# Mutating a minibinder against a Streptomyces transcriptional regulator

The target was a winged helix-turn-helix transcriptional regulator from Streptomyces.

Target sequence: MSTAPRDAVTPKRKAVVAALGVCGERWSLLVILEISQGVHRFGEILEATGAPRNTLANRLHKLQSAGLLERRLYSTQPSRYEYHLTDAGHDLEPVLAGLSCWGDRWVLGGRETCPASGRGCPPQTPGARGRDPLANPREVPDSTDPTDDS

Starting binder sequence: SLMEDLREIREQYQRNREAYISKFRRQAGGGPLSPAARRELRDILREVRQSARLAREPSIEEYRAQ

Backbone model:
Amino acid sequence: MSTAPRDAVTPKRKAVVAALGVCGERWSLLVILEISQGVHRFGEILEATGAPRNTLANRLHKLQSAGLLERRLYSTQPSRYEYHLTDAGHDLEPVLAGLSCWGDRWVLGGRETCPASGRGCPPQTPGARGRDPLANPREVPDSTDPTDDS
Amino acid sequence: SLMEDLREIREQYQRNREAYISKFRRQAGGGPLSPAARRELRDILREVRQSARLAREPSIEEYRAQ
């Protein structure tokens, strides 16, 4: 059995990189989460996410261009729009559930948002620390939020 | 109010623009930006301007509905 060179991109890595290119920017998954829970109007999404206004507009635009969201006209005179998940956007809901379970277990100390906690949630990963895993700053700058250089 | 939200869009645009310019100047150590860095900064500032532009219509829509 031969081992591929270490420079080779595996199919799983390639797929994850592609997904992160679409929804891996700060705020993007939180925006999708809020919309999946019935928050559809720009001002409501802004309030629910806490994102800066220009950043939210950027994320909504990119998610729509990637086919994860669509704008729906819900009123006329004046025209007003809501943001709704497409089928592709809805397919991220299991990913959000996994993030919620992981965050509940490893960051929040358990049992707040994982519906399978106590039975189906995996045990803590071996080597997990009792410390906040988010203490390390992010390295990649947000192109629309340069103050987020942590 | 709408005027406050439109002011917020402008202020966020200006703050982000200035922050990115400062970031690139620090990375250049006070010297001139390389041609690659200048192109990258230009692309970033275009996105910063577009983000502010994109924020205007939904902000106006909110207040027209009230």

Each effect described here rests on a computed assessment of a predicted complex, so neither structures nor outcomes were measured.

1. The first mutation was E62->N, in the binder's second helix. The glutamate had formed a salt bridge with target R53 and rested against target G43, hydrogen bonding to its backbone. The design ranked far lower than the starting binder, which remained the template, the best design so far. No reliable binding pose emerged. Asparagine, shorter and uncharged, probably could not maintain those interactions.

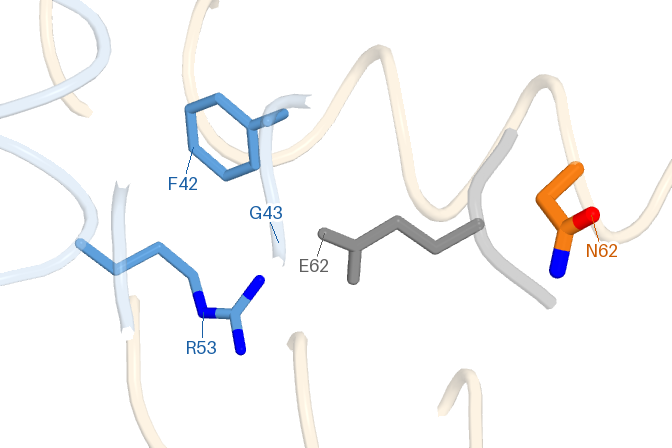
E62->N overlaid on the template's pose, with the old side chain gray, the new one orange, and target F42, G43 and R53 blue. Dashes in these pictures mark polar contacts in a single prediction; the description keeps to bonds found in a majority of the models.

2. A55->E replaced a second-helix alanine that sat against target N54. This design fell far below the template in rank, and its position on the target was uncertain. Although target R53 was nearby as a possible charge partner, there may have been too little room for a glutamate.

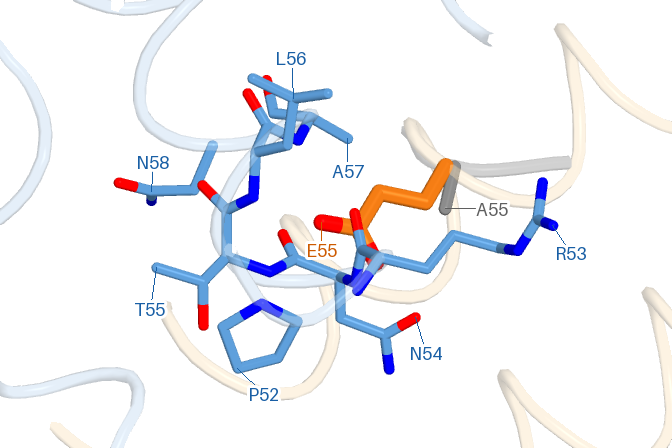
A55->E overlaid on the template's pose, beside target residues P52 through N58.

3. S59->T added a methyl group to a second-helix serine that hydrogen bonded to target R53. The design ranked higher and became the template. Threonine made the same hydrogen bond, so the contacts did not explain the gain, though its branched side chain may have held the hydroxyl more steadily.

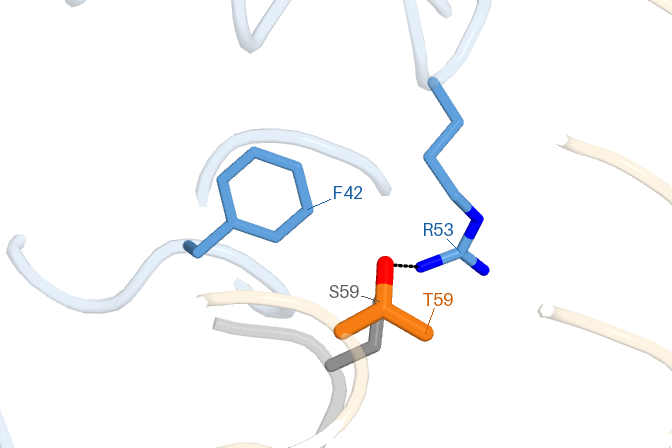
S59->T with target F42 and R53.

4. A55->V exchanged the binder alanine beside target N54 for a branched, nonpolar residue. The result ranked far lower, with no dependable placement on the target. Since neutral valine had fared poorly just as glutamate had, added bulk looked like the common problem.

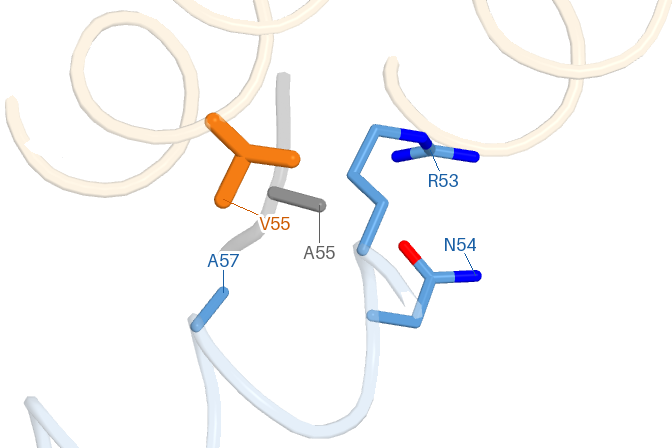
A55->V near target R53, N54 and A57.

5. P58->L changed a second-helix proline that lay against target F42. It ranked higher, and the template now carried both T59 and L58. Leucine kept the F42 contact and also reached target A57, while binder A55 gained a contact with target R53. The longer side chain probably covered this nonpolar patch better, and removing a proline may also have steadied the helix.

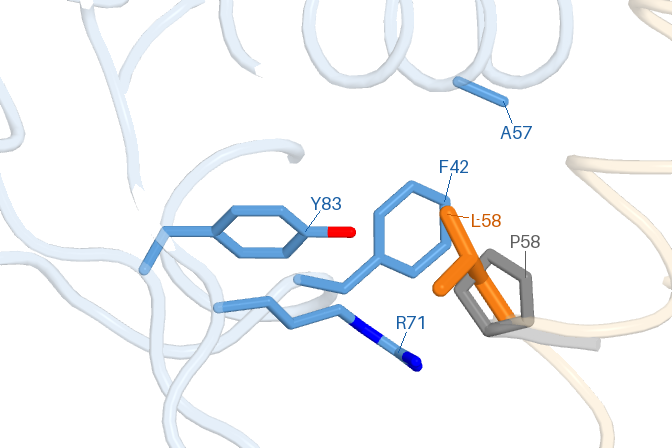
P58->L with target F42, A57, R71 and Y83.

6. E61->A shortened a second-helix glutamate that, in the current template, made a salt bridge with target R71 and leaned on target Y81. The design ranked lower. Alanine lost both contacts and only grazed target S79. Elsewhere, binder E62 picked up contact with target G43, and binder E47 no longer sat close to the like charge of target E25, but these shifts apparently did not compensate.

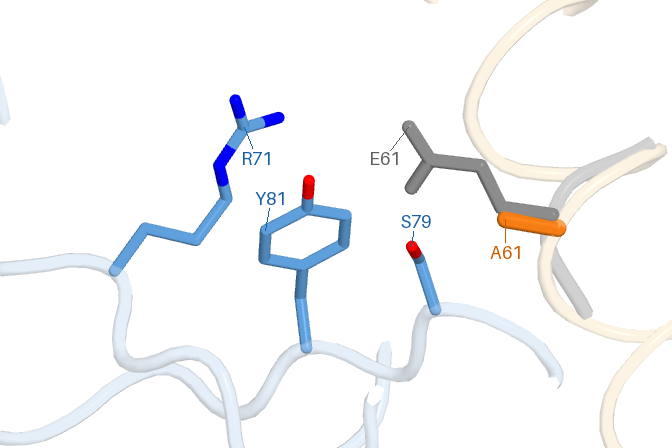
E61->A beside target R71, S79 and Y81.

7. K23->N altered a lysine in the binder's first helix that had no consistent contact with the target. The ranking was essentially unchanged, and the template kept its lysine. Asparagine found no lasting partner either, suggesting that this position contributed little to the interface.

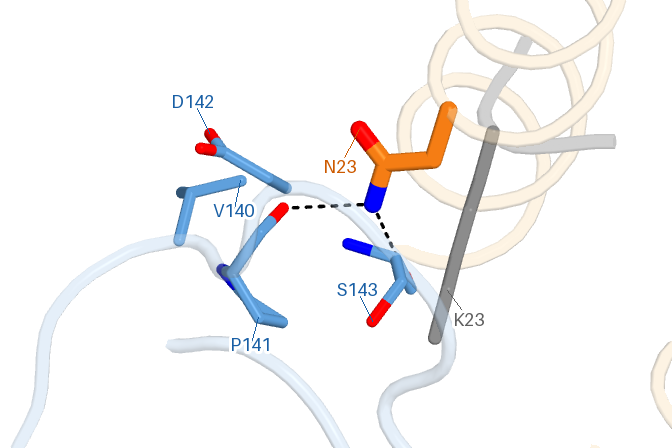
K23->N with target V140, P141, D142 and S143.

8. E61->K reversed the charge of the binder glutamate that paired with target R71 and touched target Y81. This put the design far lower in the ranking. It could not be placed on the target with confidence, so the lysine's contacts were unknown. A likely cause was that attraction to R71 had turned into repulsion, which would explain a larger drop than with alanine.

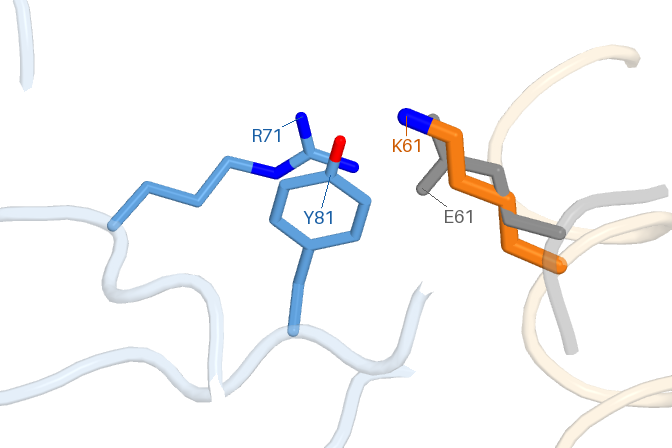
E61->K overlaid on the template's pose, with target R71 and Y81.

9. E61->Y put an aromatic ring in place of the same glutamate, next to target R71 and Y81. The design ranked lower than the template. Tyrosine still lay against Y81, and binder E62 gained a hydrogen bond to the backbone of target G43, but the salt bridge was gone. Together, the three substitutions suggested that position 61 needed its negative charge, and that packing alone was not enough.

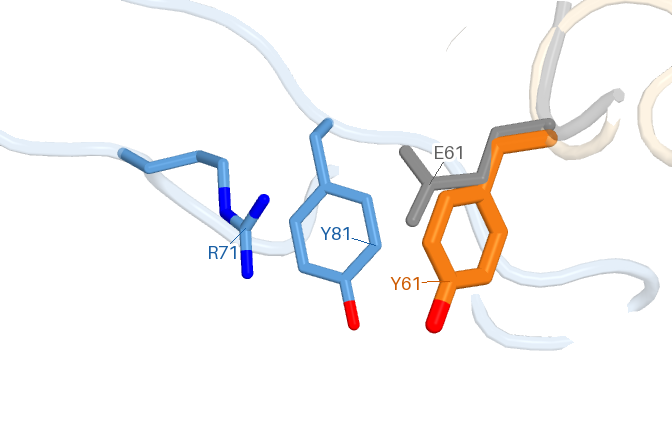
E61->Y next to target R71 and Y81.

10. A65->G removed the methyl group from an alanine near the end of the second helix, where it touched target R80. Design and template ranked about level, so alanine stayed. Glycine hydrogen bonded to R80 through its backbone instead, while binder E62 lost contact with target F42. These small changes may have offset one another.

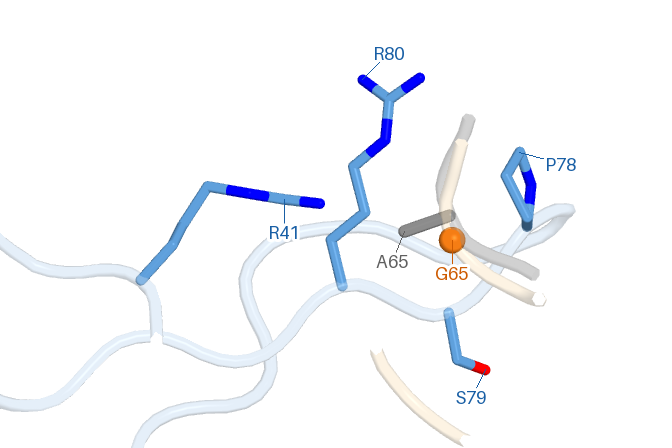
A65->G with target R41, P78, S79 and R80.

11. I9->D placed a negative charge in the first helix, where isoleucine had rested against target R53 and made a backbone hydrogen bond to target N54. The design ranked far lower. Yet aspartate kept both interactions and added a salt bridge to R53, so the contacts did not account for the drop. Perhaps the charge was costly to bury, or crowded binder D5 and E8, which already paired with that arginine.

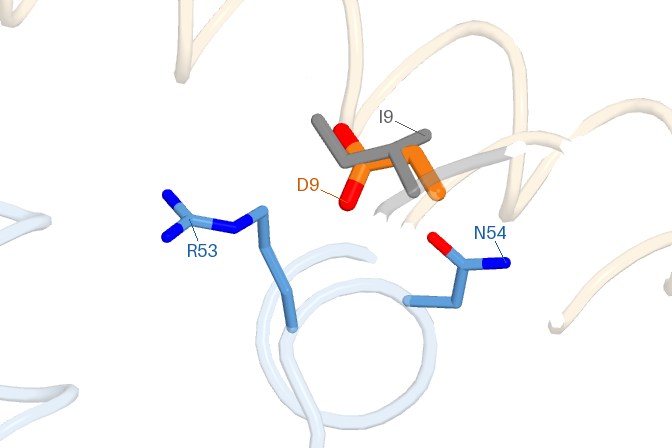
I9->D beside target R53 and N54.

12. Q12->N trimmed one carbon from a first-helix glutamine that touched target N54 and hydrogen bonded to its backbone. The ranking hardly moved, and the mutation was not carried forward. Asparagine still touched and hydrogen bonded to N54, and binder E62 gained contact with target G43. Either amide seemed able to serve here.

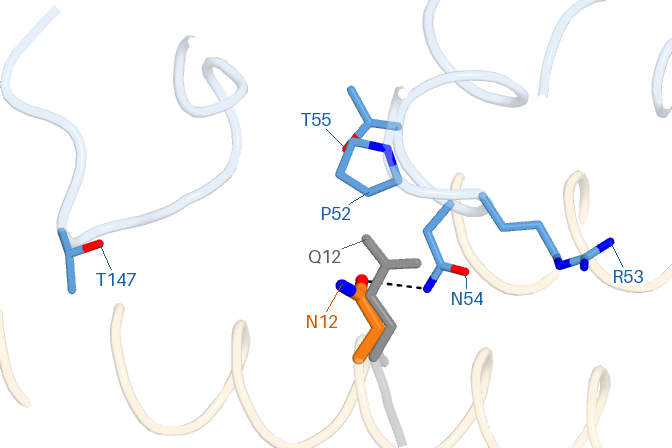
Q12->N with target P52, R53, N54, T55 and T147.

13. Q50->N made the same shortening in the second helix, at a glutamine that only brushed target H61. This design ranked about the same as the template, which was retained. Asparagine had no persistent target contact, so the glancing touch on H61 had probably been worth little.

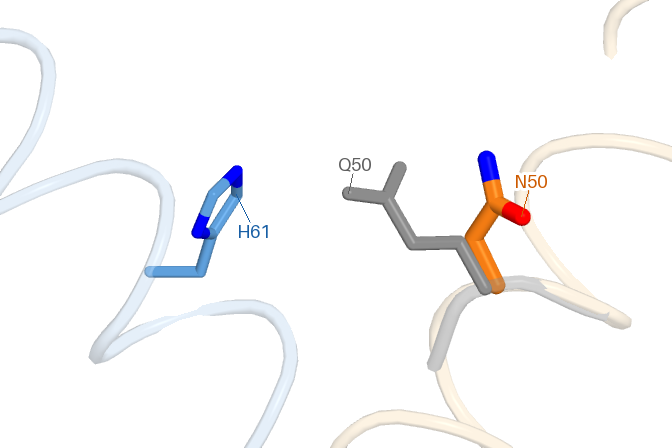
Q50->N with target H61.

14. E62->R reversed the charge of a second-helix glutamate whose only steady contact in the current template was with target F42. A far lower ranking followed, and no trustworthy pose was found. Arginine may have been repelled by nearby target R41 and R53. With asparagine also faring badly, the negative charge seemed to matter even when the template showed no salt bridge there.

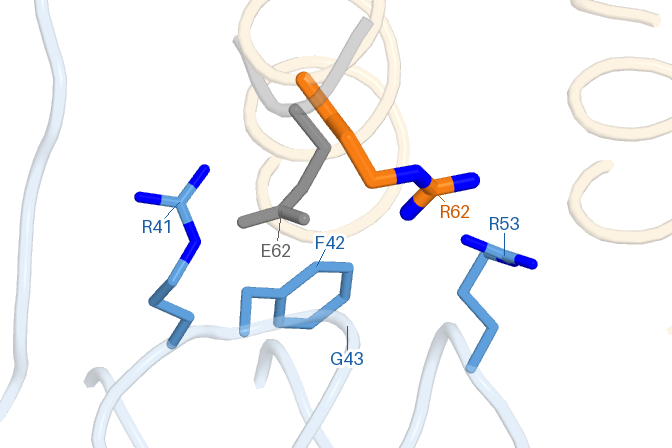
E62->R overlaid on the template's pose, with target R41, F42, G43 and R53.

15. A55->L enlarged the binder alanine that now nestled against both R53 and N54 of the target. The design ranked far below the template and had no well-defined binding pose. Leucine is uncharged and well suited to helices, so size was the simplest explanation for all three results at this position. Anything larger than alanine may have pushed the helix off the target.

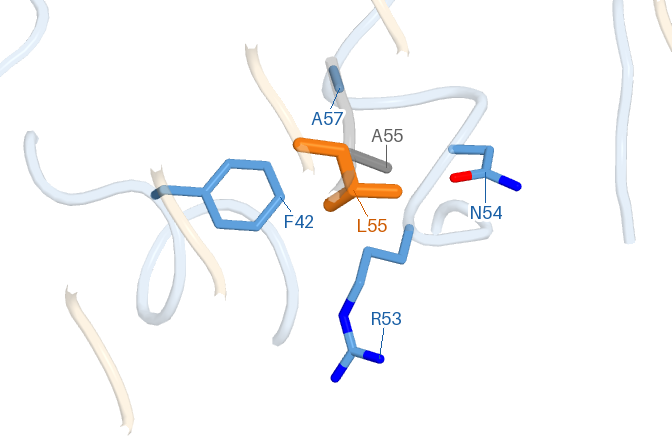
A55->L among target F42, R53, N54 and A57.

16. E47->Y replaced a second-helix glutamate that hydrogen bonded to target N58 and formed a salt bridge with target K62, but also lay near the negative charge of target E25. It ranked lower and was set aside. Tyrosine hydrogen bonded to N58 and K62 and touched target N58, D145 and P146. The salt bridge was probably worth more than the added packing and the relief from E25.

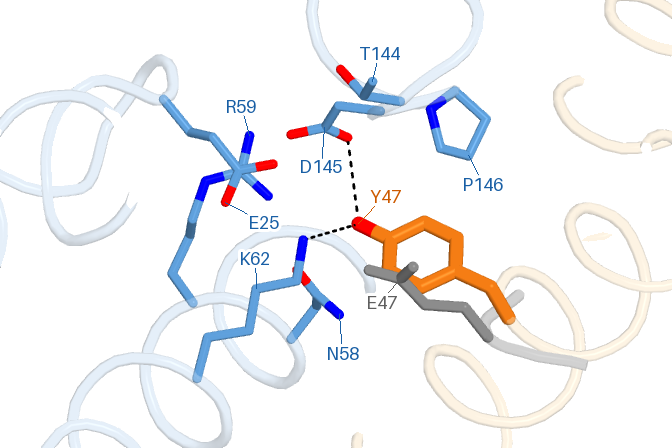
E47->Y with target E25, N58, K62, D145 and P146.

The best design overall was design 5, which combined S59->T and P58->L. It ranked far higher than the starting binder, and its interface was predicted with confidence.

Final binder sequence: SLMEDLREIREQYQRNREAYISKFRRQAGGGPLSPAARRELRDILREVRQSARLARELTIEEYRAQ

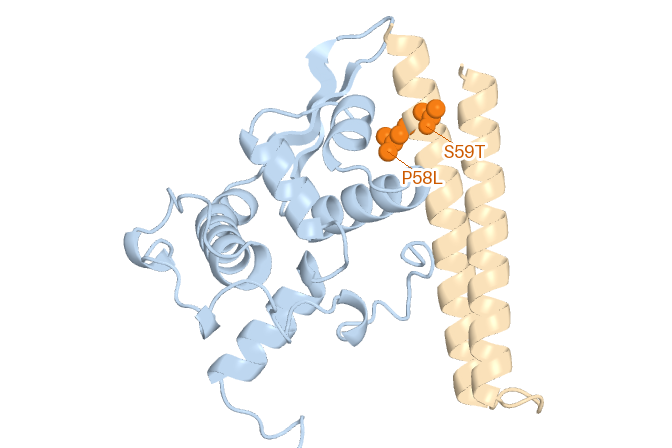
The whole final complex, with the target pale blue, the binder pale orange, and the side chains that differ from the start as orange spheres.

The predictions favored a binder that gathered both helices around target R53 and N54. Binder D5 and E8 paired with the arginine, I9 and A55 lay against it, and T59 hydrogen bonded to it, outranking serine. Either glutamine or asparagine at binder position 12 suited target N54, while leucine was preferred to proline at 58, against target F42 and A57. Binder Y20, S51 and L54 also touched the target, though like D5 and E8 they were never varied.

Glutamate was favored at binder positions 47 and 61, opposite target K62 and R71, and at 62, near target F42 and R53. Positions 23, 50 and 65 each tolerated the one substitution tried. The predictions argued against enlarging A55, putting aspartate at position 9, or giving up any of those three glutamates, even in exchange for extra contacts. Positive charge at 61 or 62, and asparagine at 62, were particularly disfavored.